# Substitutions in a nanobody against a helix-turn-helix protein

The target was a helix-turn-helix protein from Burkholderiales, and the binder was a 117-residue nanobody.

Target sequence: MISAFGEFVRDLRHKHSELLKDMAEKLTVTSAFLSAVETGRKSIPADWCQKIAAHYALPKSQVTKLKQAIDESQRSVTIDLDGQSAARRGVAVALARRFNELSDEELMQLRQNMFLLKPKGDK

Starting nanobody: QLQLVESGGGLVQAGGSLRLSCTASGSAYNMGWFRQGPGKEREFVASIFVGNGNTYYVDSVKGRFTISRDNAKNTLYLQMNSLKSEDTAVYYCAAQEYSDDKWYHHWGKGTRVTVSS

Predicted starting complex, target first:
């Protein structure tokens, strides 16, 4: 079964008359790896939203759709803790340990509270 | 960049209904409603992911409020039924925008809802 990300990029290749290998070359990966990402067997690399948007000169609305497709298809996310402050490390570890213990409602509340912590310029 | 304009606030009796609208000037990653009651902090009410349509609600409004979106009009709605005096607040539309590898957070100016007993 193809993922939402896979649907997006296959349509993108079709519009640009590209083969799987052409996109794989642009992303500096093998065709096998790209195919595995498209079917949800491998995680989507962190820099692919930027790379795909740049290589195909995507307008803002298409970048938004790509980001949505990536987030819907992603298998995992990673926070690199090397060199991080004790506060940053503590928050990341707490979230990771509690993720499966908290309800969707509790996690969404946490997420929406982070929305309220926006930079001072956002009023 | 992204502009959010709320409407639909007003005075309503307890048990009544009200429908809020928020029109966005462009694409959003997700959208939601927040509210701030008298003397209280701004709090989350409901959200919708624009891409997949998934919705989330704070417990106090579940079963009474329904969030929805008209994709063609870039308009977010909040149907508020069985209103209680504790729902009295300024309601704010909020959106997350992803552009140029950065996240932007936008707020509307708010629309006032007063629930009288």
């Amino acid at each position: 079964m193809i993922s939402a990300f896979g649907e997006f990029v296959r349509d993108l290749r079709h519009k640009h008359s590209e083969l799987l290998k052409d996109m794989a070359e642009k992303l500096t990966v093998t065709s096998a790896f790209l195919s595995a990402v498209e079917t949800g067997r491998k995680s989507i690399p962190a820099d692919w939203c930027q790379k795909i948007a740049a290589h195909y000169a995507l307008p803002k609305s298409q970048v938004t759709k790509l980001k949505q497709a990536i987030d819907e298809s992603q298998r995992s996310v990673t926070i690199d803790l090397d060199g991080q402050s004790a506060a940053r490390r503590g928050v990341a570890v707490a979230l990771a340990r509690r993720f499966n213990e908290l309800s969707d409602e509790e996690l969404m509340q946490l997420r929406q509270n982070m929305f309220l912590l926006k930079p001072k310029g956002d009023k | 960049q992204l502009q959010l304009v709320e409407s639909g606030g007003g005075l309503v009796q307890a048990g009544g209904s009200l429908r809020l609208s928020c029109t966005a000037s462009g694409s959003a990653y997700n959208m939601g409603w927040f509210r701030q009651g008298p003397g209280k902090e701004r709090e989350f009410v409901a959200s919708i992911f624009v891409g997949n349509g998934n919705t989330y609600y704070v417990d106090s409004v579940k079963g009474r409020f329904t969030i929805s979106r008209d994709n063609a009009k870039n308009t977010l709605y909040l149907q508020m039924n069985s209103l209680k005096s504790e729902d009295t607040a300024v309601y704010y539309c909020a959106a997350q925008e992803y552009s140029d590898d950065k996240w932007y957070h936008h707020w509307g100016k708010g629309t006032r809802v007063t629930v009288s007993s």

The site comprised two mainly helical patches of the target. One was largely polar and included Lys67, Gln68, Asp71 and Glu72. The other set hydrophobic Met108, Phe115 and Leu116 beside Arg111 and Gln112, and led into a loop carrying Lys118, Pro119 and Lys120.

Every structure and binding change came from a model's assessment of the predicted complex, not from measurement. Each variant was made from the running best, initially the starting nanobody, and compared with it. Residues are numbered sequentially along each chain, not by an antibody scheme.

1. The substitution p.His105Lys replaced a binder ring that rested against target Phe115. The variant ranked worse, and its position on the target could not be modelled reliably. A flexible, charged lysine was probably a poorer partner for phenylalanine than the flat histidine had been.

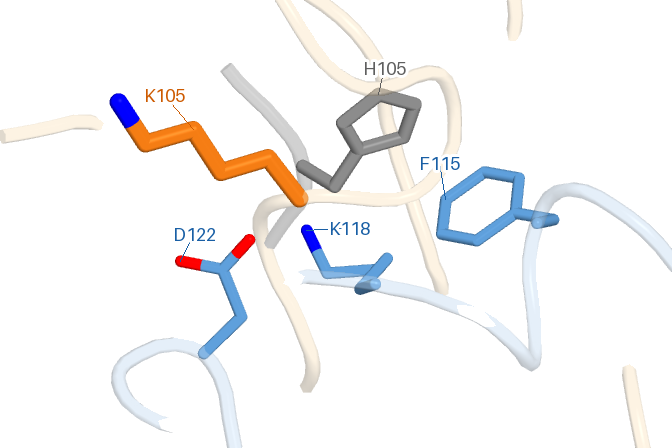
Close-up of p.His105Lys laid onto the earlier pose, with the old side chain gray, the new one orange, and target Phe115, Lys118 and Asp122 blue. Throughout, dashed lines are the polar contacts of just the one model drawn; a bond that most other predictions lack is treated as absent in the text.

2. This variant combined p.Ser47Val and p.Tyr56Trp. Binder Ser47 had only grazed target Gln112, while Tyr56 lay against target Met108. The calculation disfavored the pair and gave no dependable binding geometry. Added bulk may have crowded the interface, but neither substitution was tested alone.

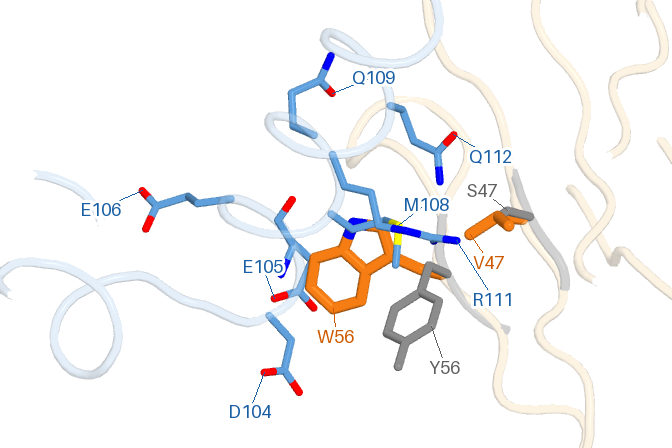
p.Ser47Val and p.Tyr56Trp laid onto the earlier pose, near target Met108, Arg111 and Gln112.

3. The substitutions p.Tyr29Arg and p.Gln96Lys were made together. Binder Tyr29 had packed against target Lys67 and Gln68, with a backbone hydrogen bond to Gln68 and another hydrogen bond to Asp71; binder Gln96 had contacted target Phe115. The variant was predicted to bind worse, and its placement was uncertain. New positive charges may have been repelled by target Lys67 and Arg111.

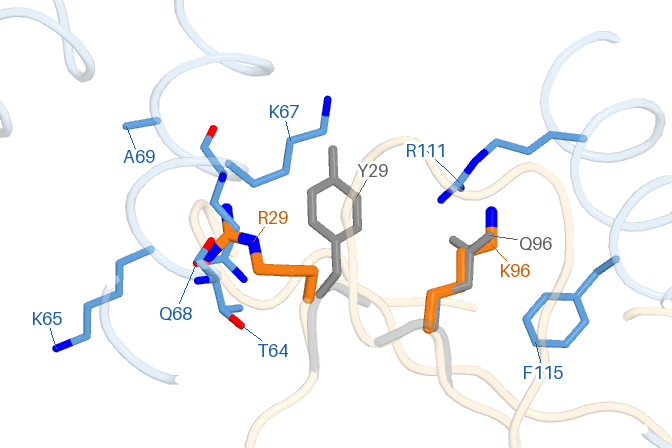
p.Tyr29Arg and p.Gln96Lys laid onto the earlier pose, near target Lys67, Gln68, Arg111 and Phe115.

4. With p.Gly51Asn, a side chain was added where the binder had scarcely reached target Gln68. The modelled interface deteriorated, leaving no trustworthy contacts to inspect. Glycine fits tight spaces and permits unusual backbone angles, either of which this loop may have needed.

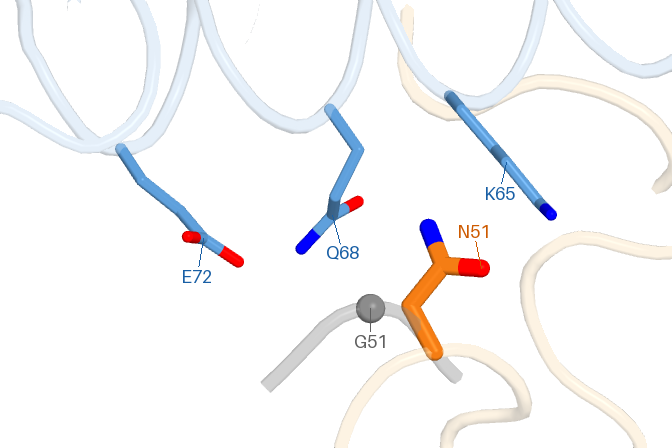
p.Gly51Asn with target Lys65, Gln68 and Glu72.

5. Here p.Tyr29Arg stood alone, removing the tyrosine that met target Lys67, Gln68 and Asp71. It ranked worse, with no reliable pose, so it was unfavorable even without p.Gln96Lys. Arginine could in principle have paired with Asp71, but apparently did not make up for the ring.

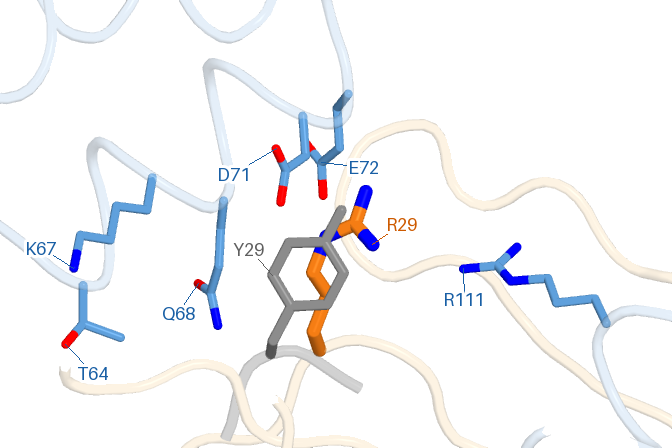
p.Tyr29Arg with target Lys67, Gln68, Asp71 and Arg111.

6. The substitution p.Tyr29Gln put a neutral amide in place of the same tyrosine beside target Lys67, Gln68 and Asp71. It was predicted to weaken binding, and the complex was poorly defined. Since charged and neutral replacements both lost ground, the likely common cause was loss of the tyrosine's broad packing surface.

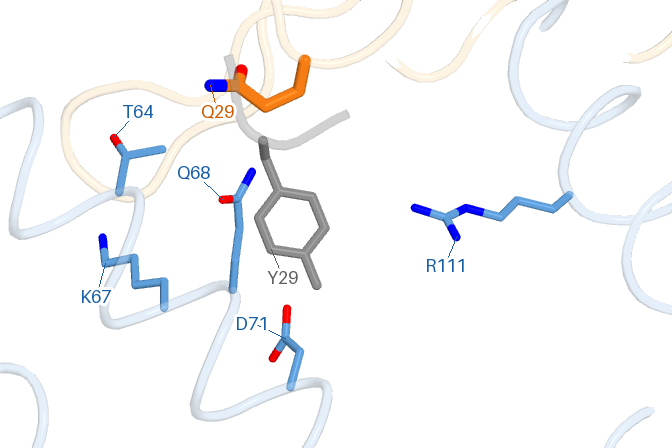
p.Tyr29Gln with target Lys67, Gln68 and Asp71.

7. In p.Asn30Tyr, an aromatic residue replaced an asparagine that had only brushed target Arg111. The modelled interface improved greatly, and the variant became the running best. Binder Tyr30 packed against target Arg111 and Phe115 and hydrogen-bonded to Gln112, although binder Gln96 lost its packing against Phe115. A large ring with a polar tip probably suited this mixed surface, which asparagine had been too short to cover.

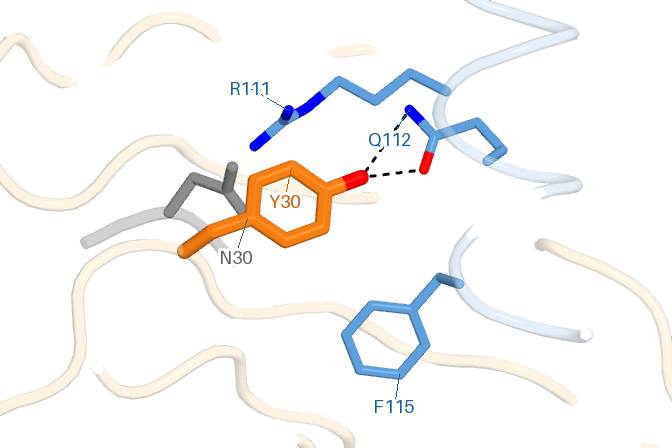
p.Asn30Tyr with target Arg111, Gln112 and Phe115.

8. Two binder tyrosines changed in p.Tyr56Phe and p.Tyr98Leu. The first had contacted target Met108, and the second target Cys49, Val63 and Lys67. The variant ranked far worse. Phe56 still met Met108, but Leu98 kept only Lys67; binder Trp103 also lost Lys67, while binder Gln96 regained target Phe115. The lost packing pointed toward position 98, though a role for the Tyr56 hydroxyl could not be excluded.

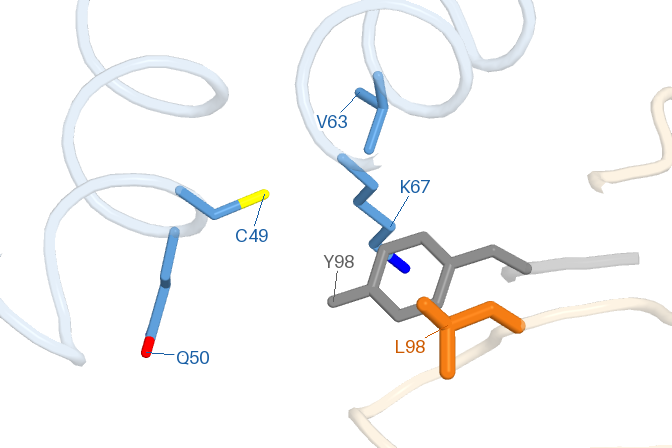
p.Tyr98Leu with target Cys49, Gln50, Val63 and Lys67.

9. The substitution p.Phe49Tyr added a hydroxyl to a ring lying against target Arg111. Predicted binding was essentially unchanged, and Phe49 was retained. Tyr49 instead contacted target Gln68 and Glu72, hydrogen-bonding to the latter. Hydrogen bonds from binder Asn52 to target Glu72 and from binder Gln96 to target Arg111 disappeared, so gains and losses plausibly cancelled.

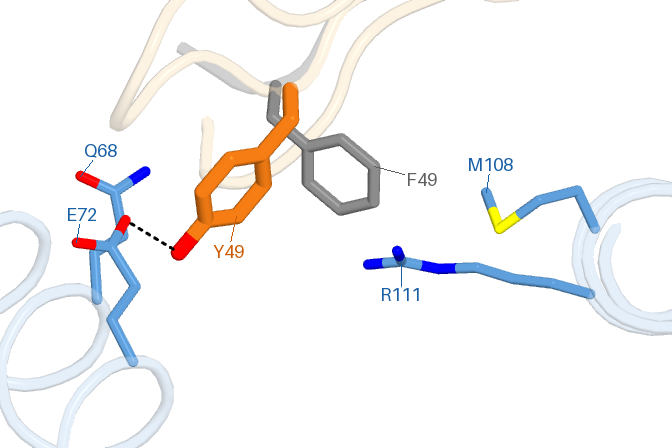
p.Phe49Tyr with target Gln68, Glu72, Med108 and Arg111.

10. Binder Val50, in marginal contact with target Gln68, was replaced in p.Val50Asn. The calculation disfavored the change. Asn50 engaged Gln68 no more closely, binder Gln96 exchanged its hydrogen bond to target Arg111 for packing against Phe115, and binder His105 reached target Pro119. The amide gained no bond of its own, so the lost one may have gone uncompensated.

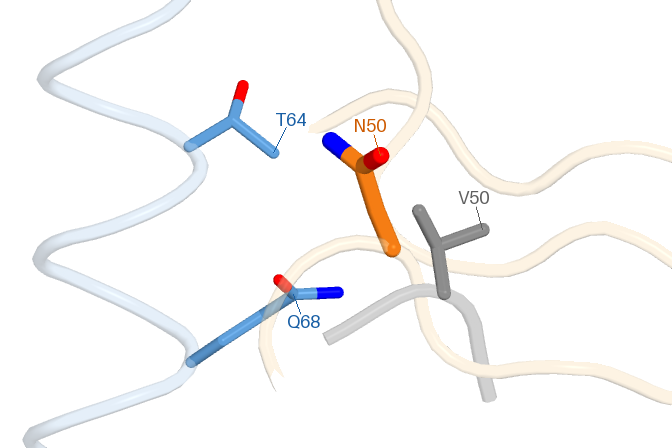
p.Val50Asn with target Thr64 and Gln68.

11. The substitution p.Gln96Trp removed the glutamine that hydrogen-bonded to target Arg111. This variant was predicted to bind worse. Trp96 lay against target Phe115, and binder His105 picked up target Pro119, but the hydrogen bond was gone. A polar partner for Arg111 seemed more valuable here than extra nonpolar surface.

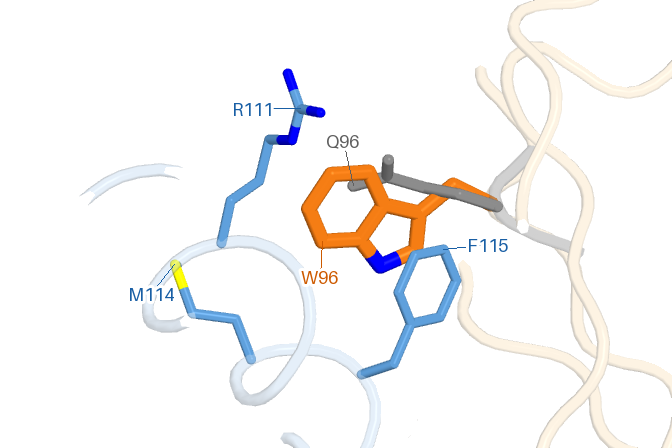
p.Gln96Trp with target Arg111, Met114 and Phe115.

12. In p.Trp103Asp, a small acidic residue replaced an indole that rested on target Lys67. The modelled interface deteriorated sharply, and the nanobody could no longer be placed with confidence. Lysine has a long hydrocarbon stem as well as a charged tip, and covering that stem probably mattered more than offering an opposite charge.

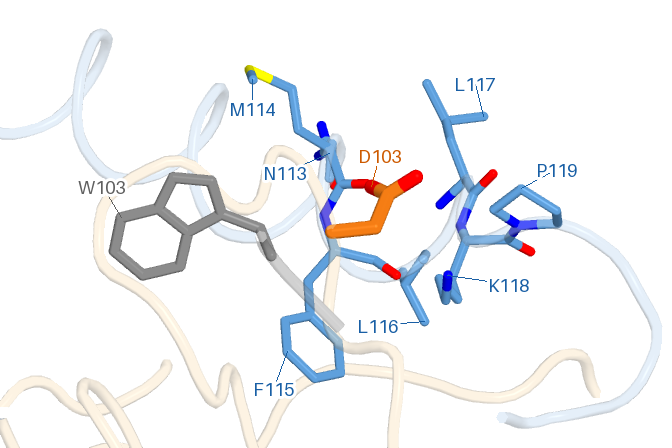
p.Trp103Asp laid onto the earlier pose, with target residues Asn113 through Pro119.

13. The substitution p.Gln96Glu turned the amide that bonded to target Arg111 into a carboxylate of similar shape. It was predicted to strengthen binding and was carried into the running best. Binder Glu96 formed a salt bridge with Arg111 and packed against target Phe115. Charge complementarity was the likely reason, consistent with the poorer results for tryptophan and for the double variant with lysine here.

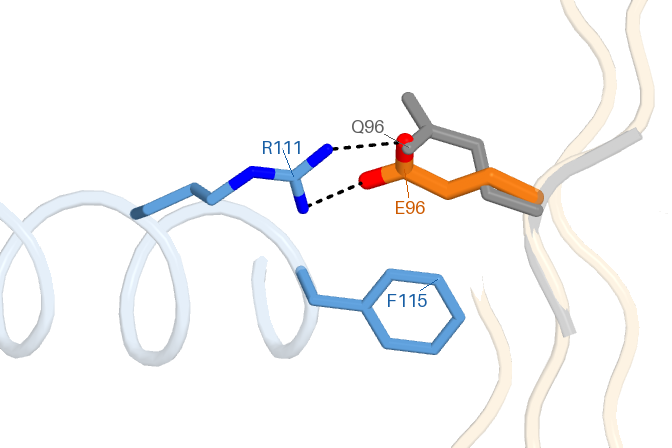
p.Gln96Glu with target Arg111 and Phe115.

14. With p.His106Ala, the binder lost a ring that had only skimmed target Phe115. The variant ranked worse. Ala106 made similarly slight contact, so the contacts did not explain the result.

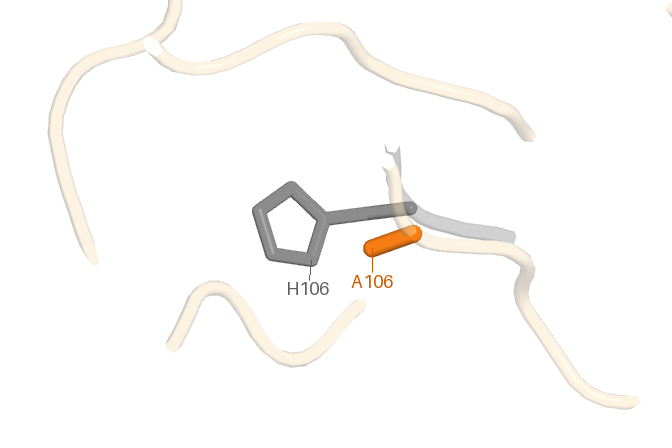
p.His106Ala, with no target residue close enough to be drawn.

15. The substitution p.Phe49Tyr was now made in the design carrying Glu96, where binder Phe49 contacted target Met108 and Arg111. It ranked about level with the running best and was not kept. Tyr49 hydrogen-bonded to Arg111 but gave up the packing, apparently an even exchange.

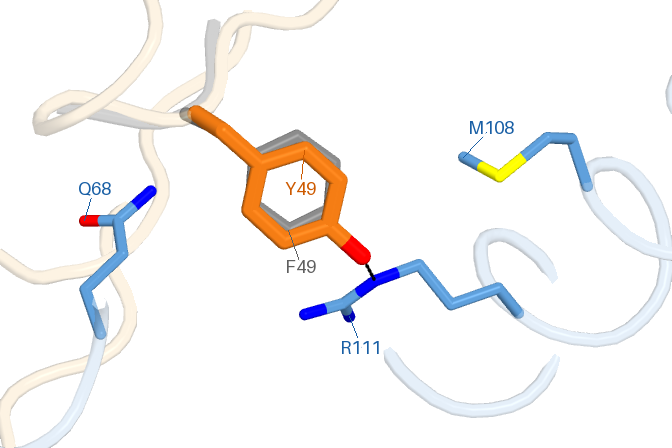
p.Phe49Tyr with target Gln68, Met108 and Arg111.

16. This variant joined p.Val50Thr with p.His105Tyr. Binder Val50 had hardly met target Gln68, and His105 had rested on target Phe115. The calculation favored the pair, which entered the running best. Thr50 hydrogen-bonded to Gln68, while Tyr105 kept Phe115 and added target Lys118. Binder Ser47 also gained a hydrogen bond to target Gln112, and binder Trp107 reached target Lys120. Threonine added a hydroxyl within valine's branched shape, and tyrosine offered a larger ring; either or both could have been responsible.

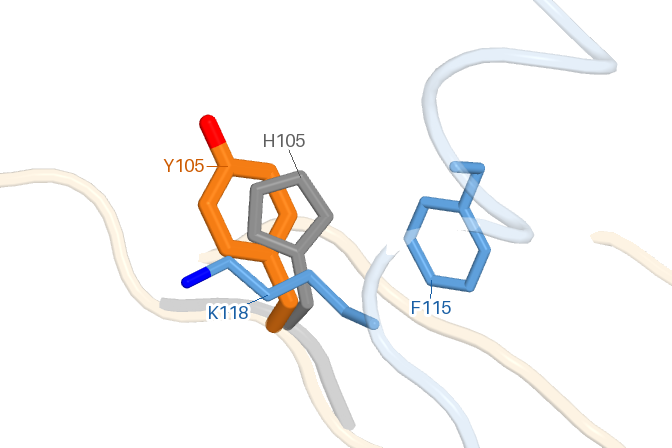
p.His105Tyr with target Phe115 and Lys118.

17. The substitution p.Ser99Asn lengthened a side chain that had just reached target Lys60. The modelled interface was about as favorable as before, and Ser99 stayed. Asn99 packed against Lys60, but binder Asp101 lost target Gln50 and binder Trp107 lost target Lys120, which may have offset the gain.

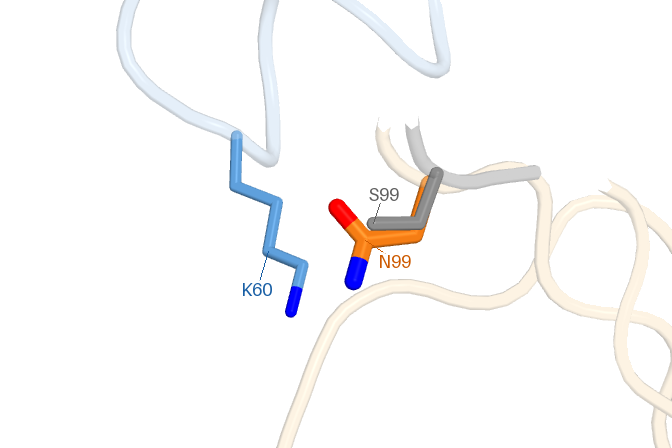
p.Ser99Asn with target Lys60.

18. In p.Ser27Thr, a methyl group was added to a residue touching target Ser61. The ranking hardly moved, and the running best stood. Thr27 contacted target Thr64 as well as Ser61, but this small addition seemed to count for little.

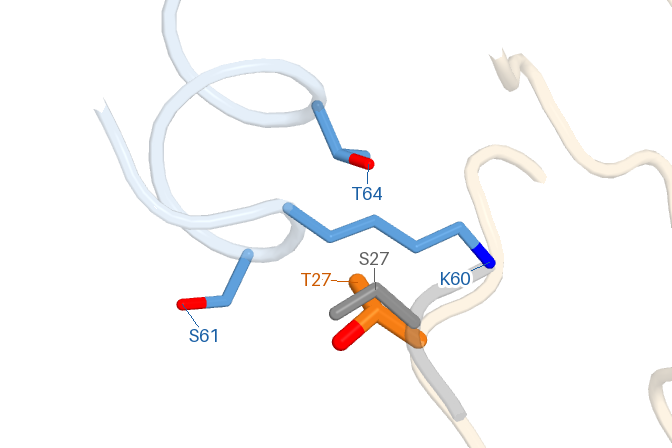
p.Ser27Thr with target Lys60, Ser61 and Thr64.

The best design overall was variant 16, carrying p.Asn30Tyr, p.Val50Thr, p.Gln96Glu and p.His105Tyr. It ranked far better than the starting nanobody, and its interface was predicted with confidence.

Final nanobody: QLQLVESGGGLVQAGGSLRLSCTASGSAYYMGWFRQGPGKEREFVASIFTGNGNTYYVDSVKGRFTISRDNAKNTLYLQMNSLKSEDTAVYYCAAEEYSDDKWYYHWGKGTRVTVSS

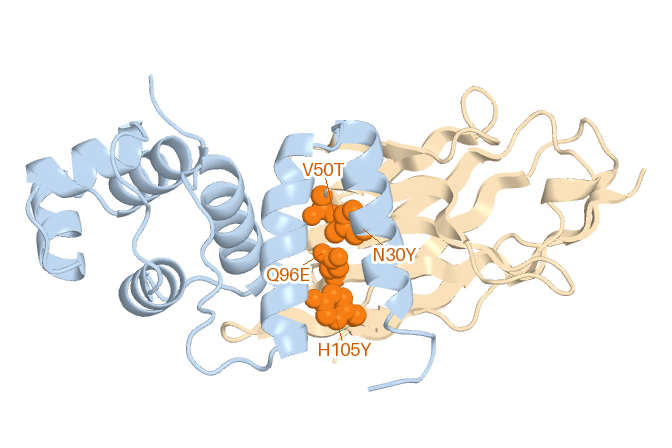
The final complex, with the target pale blue, the binder pale orange, and side chains that differ from the start as orange spheres.

Against this target, the predictions favored aromatic side chains on both patches. On one, binder Tyr29, Tyr98 and Trp103 gathered around target Lys67, with Tyr29 also bonding to target Gln68 and Asp71. On the other, binder Tyr30, the source of the largest predicted gain, engaged target Arg111 and Gln112. Binder Phe34, Tyr105 and Trp107 covered target Phe115 and its neighbors, although Phe34 and Trp107 were never varied.

The predictions also favored polar groups with a direct partner: glutamate at binder position 96 opposite target Arg111 and, in combination with Tyr105, threonine at 50 opposite target Gln68. They disfavored nonaromatic replacements at binder positions 29, 103, 105 and 106, asparagine at 50 or 51, and tryptophan at 96, as well as Leu98 with Phe56 and Val47 with Trp56. Conservative substitutions at 27, 49 and 99 were tolerated, but their new contacts brought no predicted gain in binding.